Designing a nanobody against Spt4

The target is transcription elongation factor Spt4 from Candidatus Thermoplasmatota: MSPRKRKPLRACKRCHFLTTEERCPRCGGETTDSWEGYVAILKVEQSDVAKALGIEEEGEYALQIL

The starting nanobody, numbered sequentially rather than by an antibody scheme: QVQLQESGGGLVAAGGSLRLSCAASGNVRYILLTGWYRQAPGKERELVASITLINKIEYADSVKGRFTISRDNAKNTVYLAMASLKPEDTAVYYCAAGVLEDEGGYYKVVDLFKYWGQGTQVTVSS

Computed backbone of the complex, before any changes:
Amino acid sequence: MSPRKRKPLRACKRCHFLTTEERCPRCGGETTDSWEGYVAILKVEQSDVAKALGIEEEGEYALQIL
Amino acid sequence: QVQLQESGGGLVAAGGSLRLSCAASGNVRYILLTGWYRQAPGKERELVASITLINKIEYADSVKGRFTISRDNAKNTVYLAMASLKPEDTAVYYCAAGVLEDEGGYYKVVDLFKYWGQGTQVTVSS
């Protein structure tokens, strides 16, 4: 039996991509733990949410930076 | 139900500046996309600028470099700063928005530009 730890998700202040890193691996922007609203884009070409937000790559995103 | 109210229009000399505001109110969790459209007499309505909730911004070629769109989330307001105005910028300017509606535990996108304001007149004189 092994303990499990999960790093909290941080949101990129520039592109809203969710990551555990201090710097966004997508755009290099600063990340923050102060965010809300979670959306996952699984197939970007089939996602109405991605179209409305202008998201062009699959991934997890925050809706708002606080 | 979302209500959009434009303000900031008026009469200005060519080369001048104006800032339009689009204030949103009503019962909505997230506004995903806000856009400014304009319609000049005898012409079709055209998209001038748009901004998404994740700060993706688009401009019409005719205004690029002269107009700037921005958003103040605390005031639920989107702005269009217009500089170097030309007589051909004369039009009624409308803001429009698309929203994310909560439907029983999941979000559903309603038409990209479902909600519209009443419009504000911008007149640029020679």

Nothing here has been measured; all structures and effects on binding are computed predictions.

Trial 1 makes L33I, T52S and V109L in the starting nanobody, the first template. Binder L33 grazes target A52, T52 lies against target L53 and hydrogen-bonds to its backbone, and V109 meets target D48. Predicted binding is about the same, so the template stays. I33 and S52 preserve the old contacts, probably because serine keeps the hydroxyl and isoleucine resembles leucine, while L109 only brushes target V49.

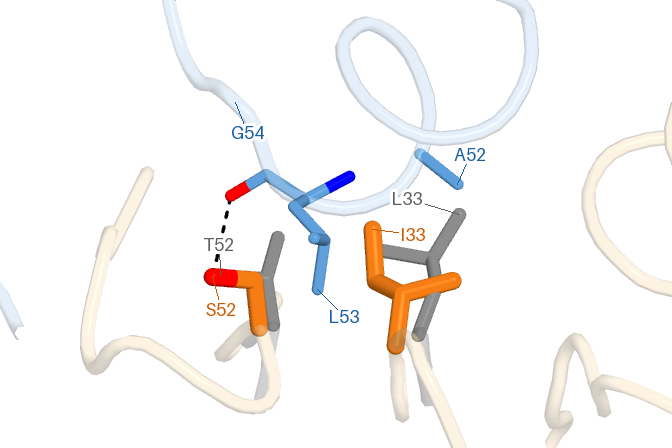
T52S and L33I near target A52, L53 and G54, with old side chains gray, new ones orange and target residues blue. Only one of the repeated predictions is pictured each time, with dashes for its possible hydrogen bonds; the text goes by what most predictions agree on, which may be fewer bonds.

Trial 2 introduces L100F and L112F in CDR3, where L100 lightly touches target V49 and L63, and L112 rests on target A52. The modelled interaction gets weaker. No reliable pose emerges, but one or both rings may be too bulky beside the target's helix.

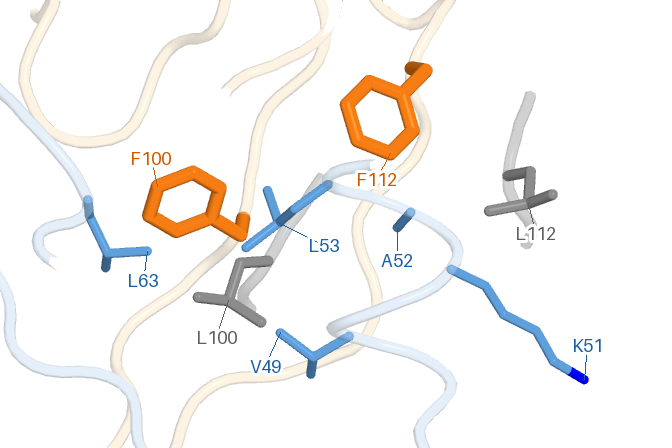
L100F and L112F with target V49, K51, A52 and L63.

Trial 3 combines L32F and T52N. Binder L32 covers target A52 and L53, and T52 bonds to the latter's backbone. This variant is predicted to bind more weakly. Its placement is uncertain; the ring could crowd the helix, or asparagine could suit the hydrogen bond less well than a small hydroxyl side chain.

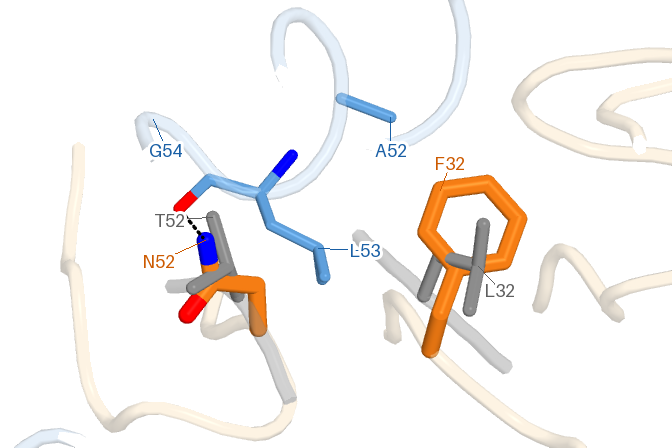
T52N and L32F beside target A52, L53 and G54.

Trial 4 joins L33I and T52S to E58K. The first two sites touch target A52 and L53 respectively, while binder E58 has no steady partner. The modelled interaction holds level, and the template is retained. The contacts persist and K58 finds no partner either, which may explain why the charge reversal is tolerated.

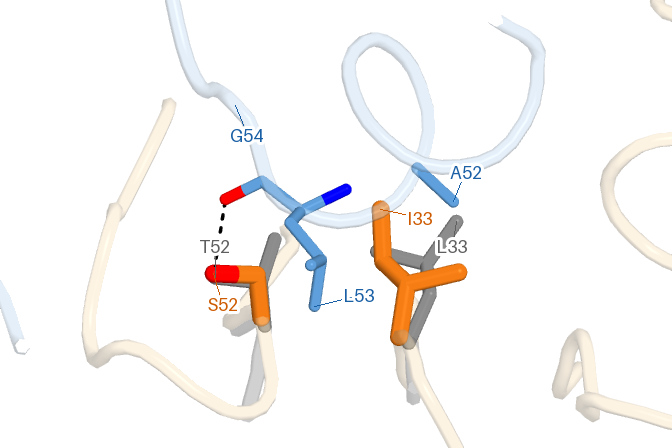
T52S and L33I facing target A52, L53 and G54.

Trial 5 tests L32I, L100F and V109F. Binder L32 sits against target A52 and L53, L100 skims target V49 and L63, and V109 contacts target D48. Predicted binding weakens. The complex cannot be modelled with confidence, and although L100F has now appeared in two weaker variants, neither isolates it.

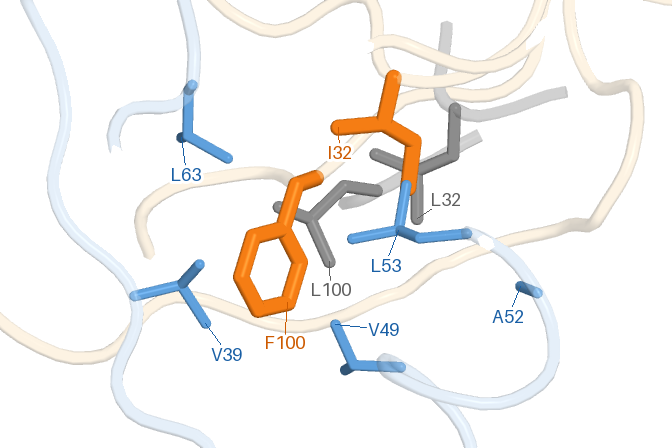
L32I and L100F among target V39, V49, A52, L53 and L63.

Trial 6 brings together T52S, E103Y and V109L. Binder T52 bonds to target L53, V109 touches target D48, and E103 makes no lasting contact. The modelled interaction gets stronger, and this design becomes the template. S52 keeps the hydrogen bond, and L109 spans target D48 and V49. Binder L32, L33 and L112 gain packing against target V49, A52 and K51, respectively. A closer fit along the helix is a plausible cause, but credit is hard to assign: Y103 has no steady contact, and the other two changes brought no gain alongside L33I in trial 1.

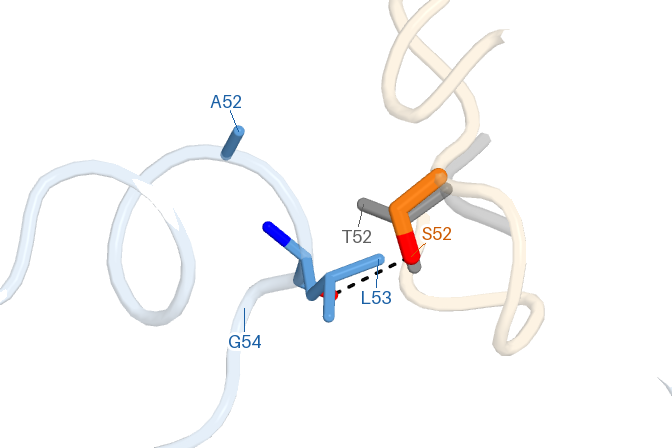
T52S next to target A52, L53 and G54.

Trial 7 applies Y30F and L53F to two binder residues that both lean on target L63 and Q64. The design is predicted to bind far more weakly. With no dependable pose, the lost tyrosine hydroxyl and the added bulk at position 53 both remain possible causes.

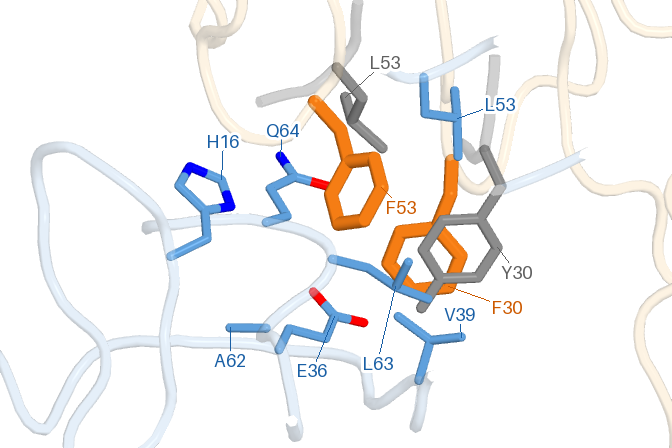
Binder L53F and Y30F near target H16, E36, L63 and Q64.

Trial 8 makes E58K, V110P and D111G, at binder positions without steady target contacts. Predicted binding tightens, and all three enter the template. The new residues also lack steady partners, so contacts do not explain the gain. Proline and glycine might reshape CDR3, or losing two negative charges might help, though E58K brought no evident benefit in trial 4.

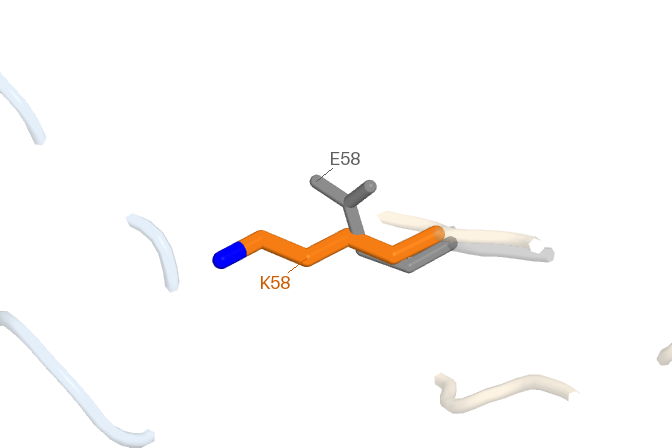
E58K, with no target residue near enough to draw.

Trial 9 tries R29P, L33I and Y106S. In the template, R29 forms a salt bridge with target E36 and a backbone hydrogen bond to target Q64, L33 touches target A52, and Y106 has no regular partner. There is little difference in predicted binding, and the template stands. I33 keeps its contact while P29 loses both polar links, suggesting that they contribute little or that their loss is offset.

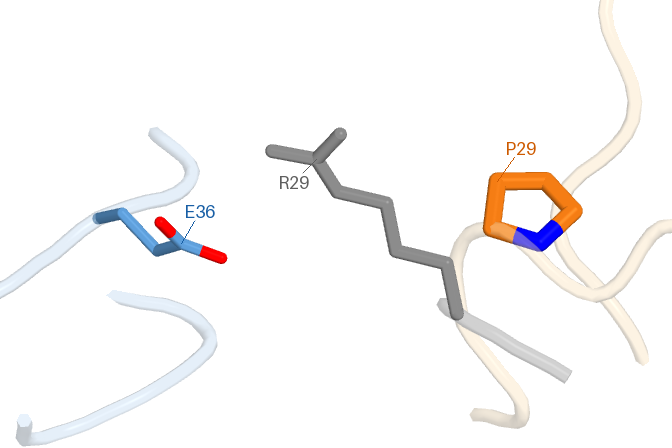
R29P and target E36.

Trial 10 pairs L32D with L112I. Binder L32 nestles against target V49, A52 and L53, and L112 against target K51 and A52. The modelled interaction gets much weaker. No trustworthy pose results. Aspartate is the likelier culprit, since burying a charge against nonpolar side chains is costly, but L112I may share the blame.

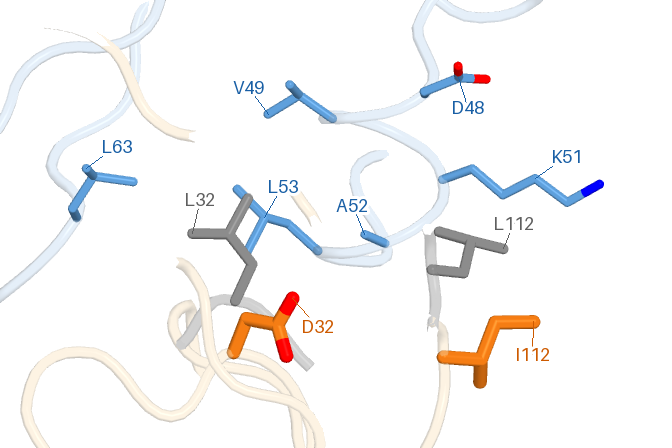
L32D and L112I along target D48, V49, K51, A52 and L53.

Trial 11 introduces Y30P and I54T. Binder Y30 contacts target L63, and I54 fits against target H16, L53 and I55. Predicted binding falls sharply. The binder's position is unresolved, but both changes remove nonpolar surface that probably supports the interface.

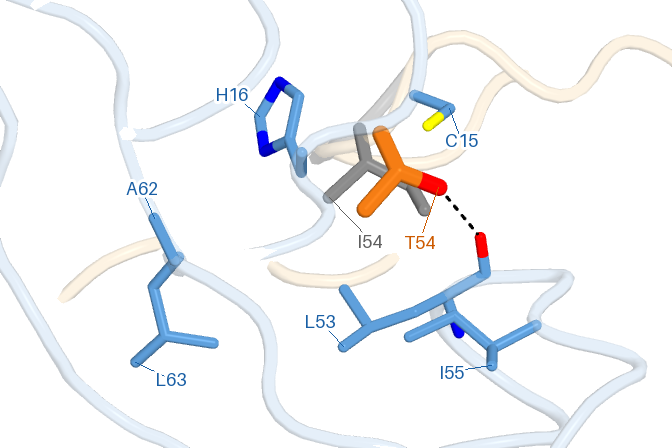
I54T among target C15, H16, L53 and I55.

Trial 12 combines Y30S, L53G and I54L. Binder Y30 and L53 share target L63, binder L53 also reaches target Q64, and I54 meets target H16, L53 and I55. A much weaker interaction is predicted. There is no convincing pose to inspect, although serine and glycine would presumably leave gaps, and leucine may not reproduce isoleucine's fit.

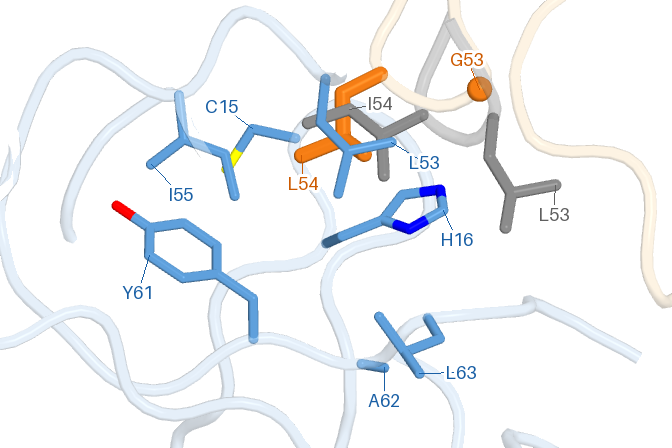
Binder I54L and L53G near target H16, L53, I55 and L63.

Trial 13 tests R29L and L53F. Binder R29 has its polar links to target E36 and Q64, and binder L53 lies on target L63 and Q64. The variant is predicted to bind more weakly. The pose shifts: L29 touches target E36 and L63, F53 reaches target V39, L53, I55, Y61, A62 and L63, and K58 hydrogen-bonds to the backbone of target K51. However, binder L32 loses target V49 and A52, and I54 loses target L53. The ring seems to gain its contacts at the expense of established ones.

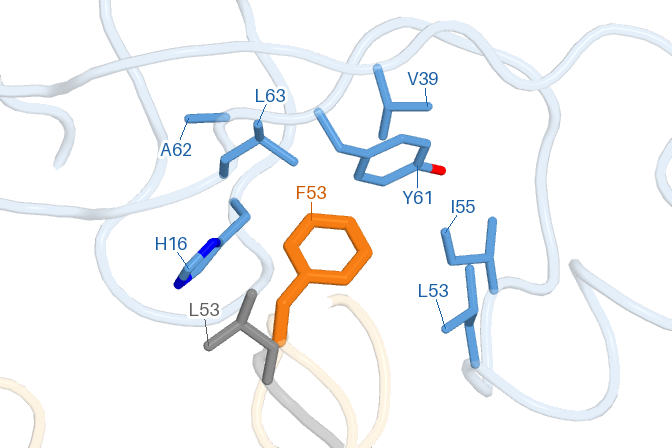
Binder L53F amid target V39, L53, I55, Y61, A62 and L63.

Trial 14 makes Y30W, L32T and I54R. Binder Y30 rests on target L63, L32 on target V49, A52 and L53, and I54 on target H16, L53 and I55. The modelled interaction weakens greatly. No clear binding arrangement is found; polar replacements at two nonpolar contacts are a likely reason, and tryptophan may also be too large.

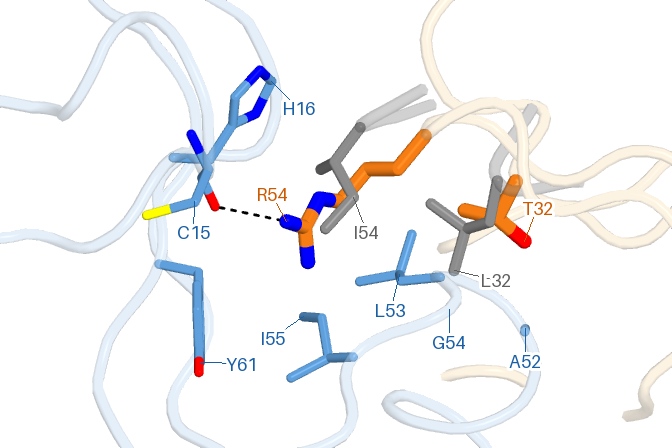
I54R and L32T beside target H16, A52, L53 and I55.

Trial 15 applies S52T, L109I and L112F. Binder S52 bonds to target L53, L109 covers target D48 and V49, and L112 covers target K51 and A52. Binding is predicted to be weaker. T52 and F112 keep their partners, but I109 loses target V49, L33 loses target A52, and R29 loses its polar links. The altered shapes may seat the binder less well, with L112F, also present in trial 2, one suspect.

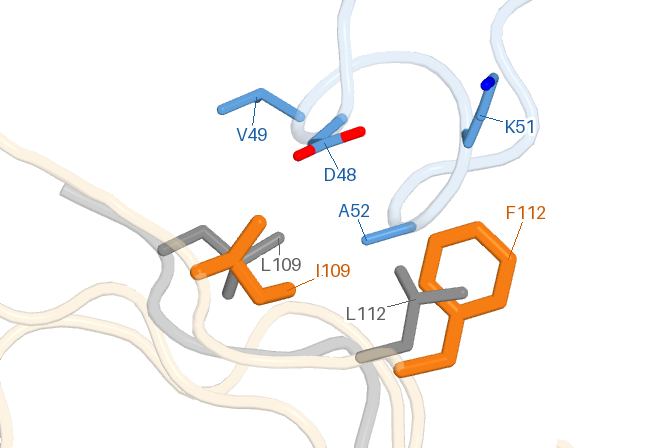
L112F and L109I against target D48, V49, K51 and A52.

Trial 16 pairs R29P with V99A. Binder R29 links to target E36 and Q64, while V99 has no consistent contact. The design is predicted to bind more tightly and becomes the template. Neither new residue steadily touches the target, so the contacts offer no explanation. Loop shape may matter, but R29P was part of a neutral combination in trial 9, and neither change is tested alone.

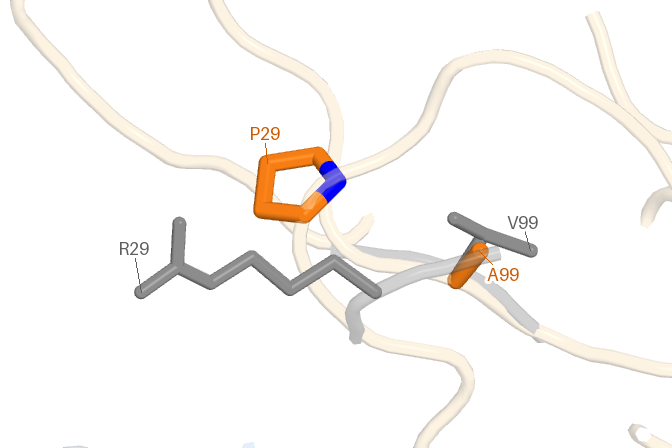
R29P and V99A, with the old binder laid onto the new pose and no target residue close enough to draw.

The best design comes from trial 16 and carries R29P, T52S, E58K, V99A, E103Y, V109L, V110P and D111G. Its interface is modelled with confidence, and it is predicted to bind far more tightly than the start.

Its sequence: QVQLQESGGGLVAAGGSLRLSCAASGNVPYILLTGWYRQAPGKERELVASISLINKIKYADSVKGRFTISRDNAKNTVYLAMASLKPEDTAVYYCAAGALEDYGGYYKLPGLFKYWGQGTQVTVSS

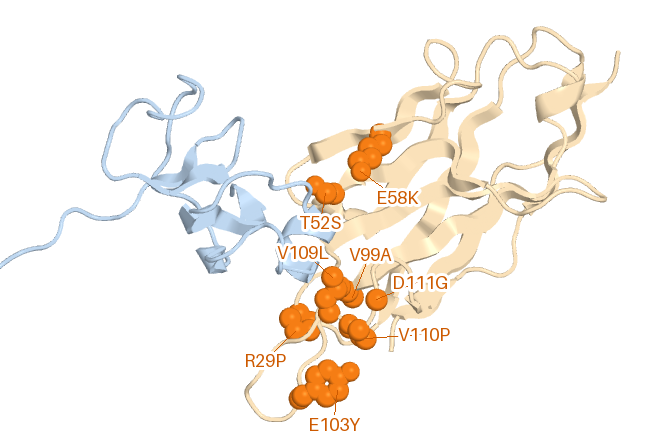
The final complex, with the target pale blue, the binder pale orange and side chains that differ from the start as orange spheres.

The predictions favor aliphatic side chains along the target helix from D48 to L53: leucine at binder positions 32, 109 and 112, and leucine or isoleucine at 33. They favor keeping binder Y30 and L53 against target L63 and Q64, and binder I54 against target H16, L53 and I55. Binder position 52 suits serine or threonine, which can hydrogen-bond to the backbone of target L53. Binder K56 touches target G54 but is never varied, and the salt bridge to target E36 appears dispensable.

Because every trial combines changes, the cautions are inferences. The predictions argue against phenylalanine at binder positions 32, 53, 100, 109 and 112, polar or charged residues at 32 and 54, and shrinking 30 or 53. They favor preserving this largely nonpolar core while varying loop positions outside it.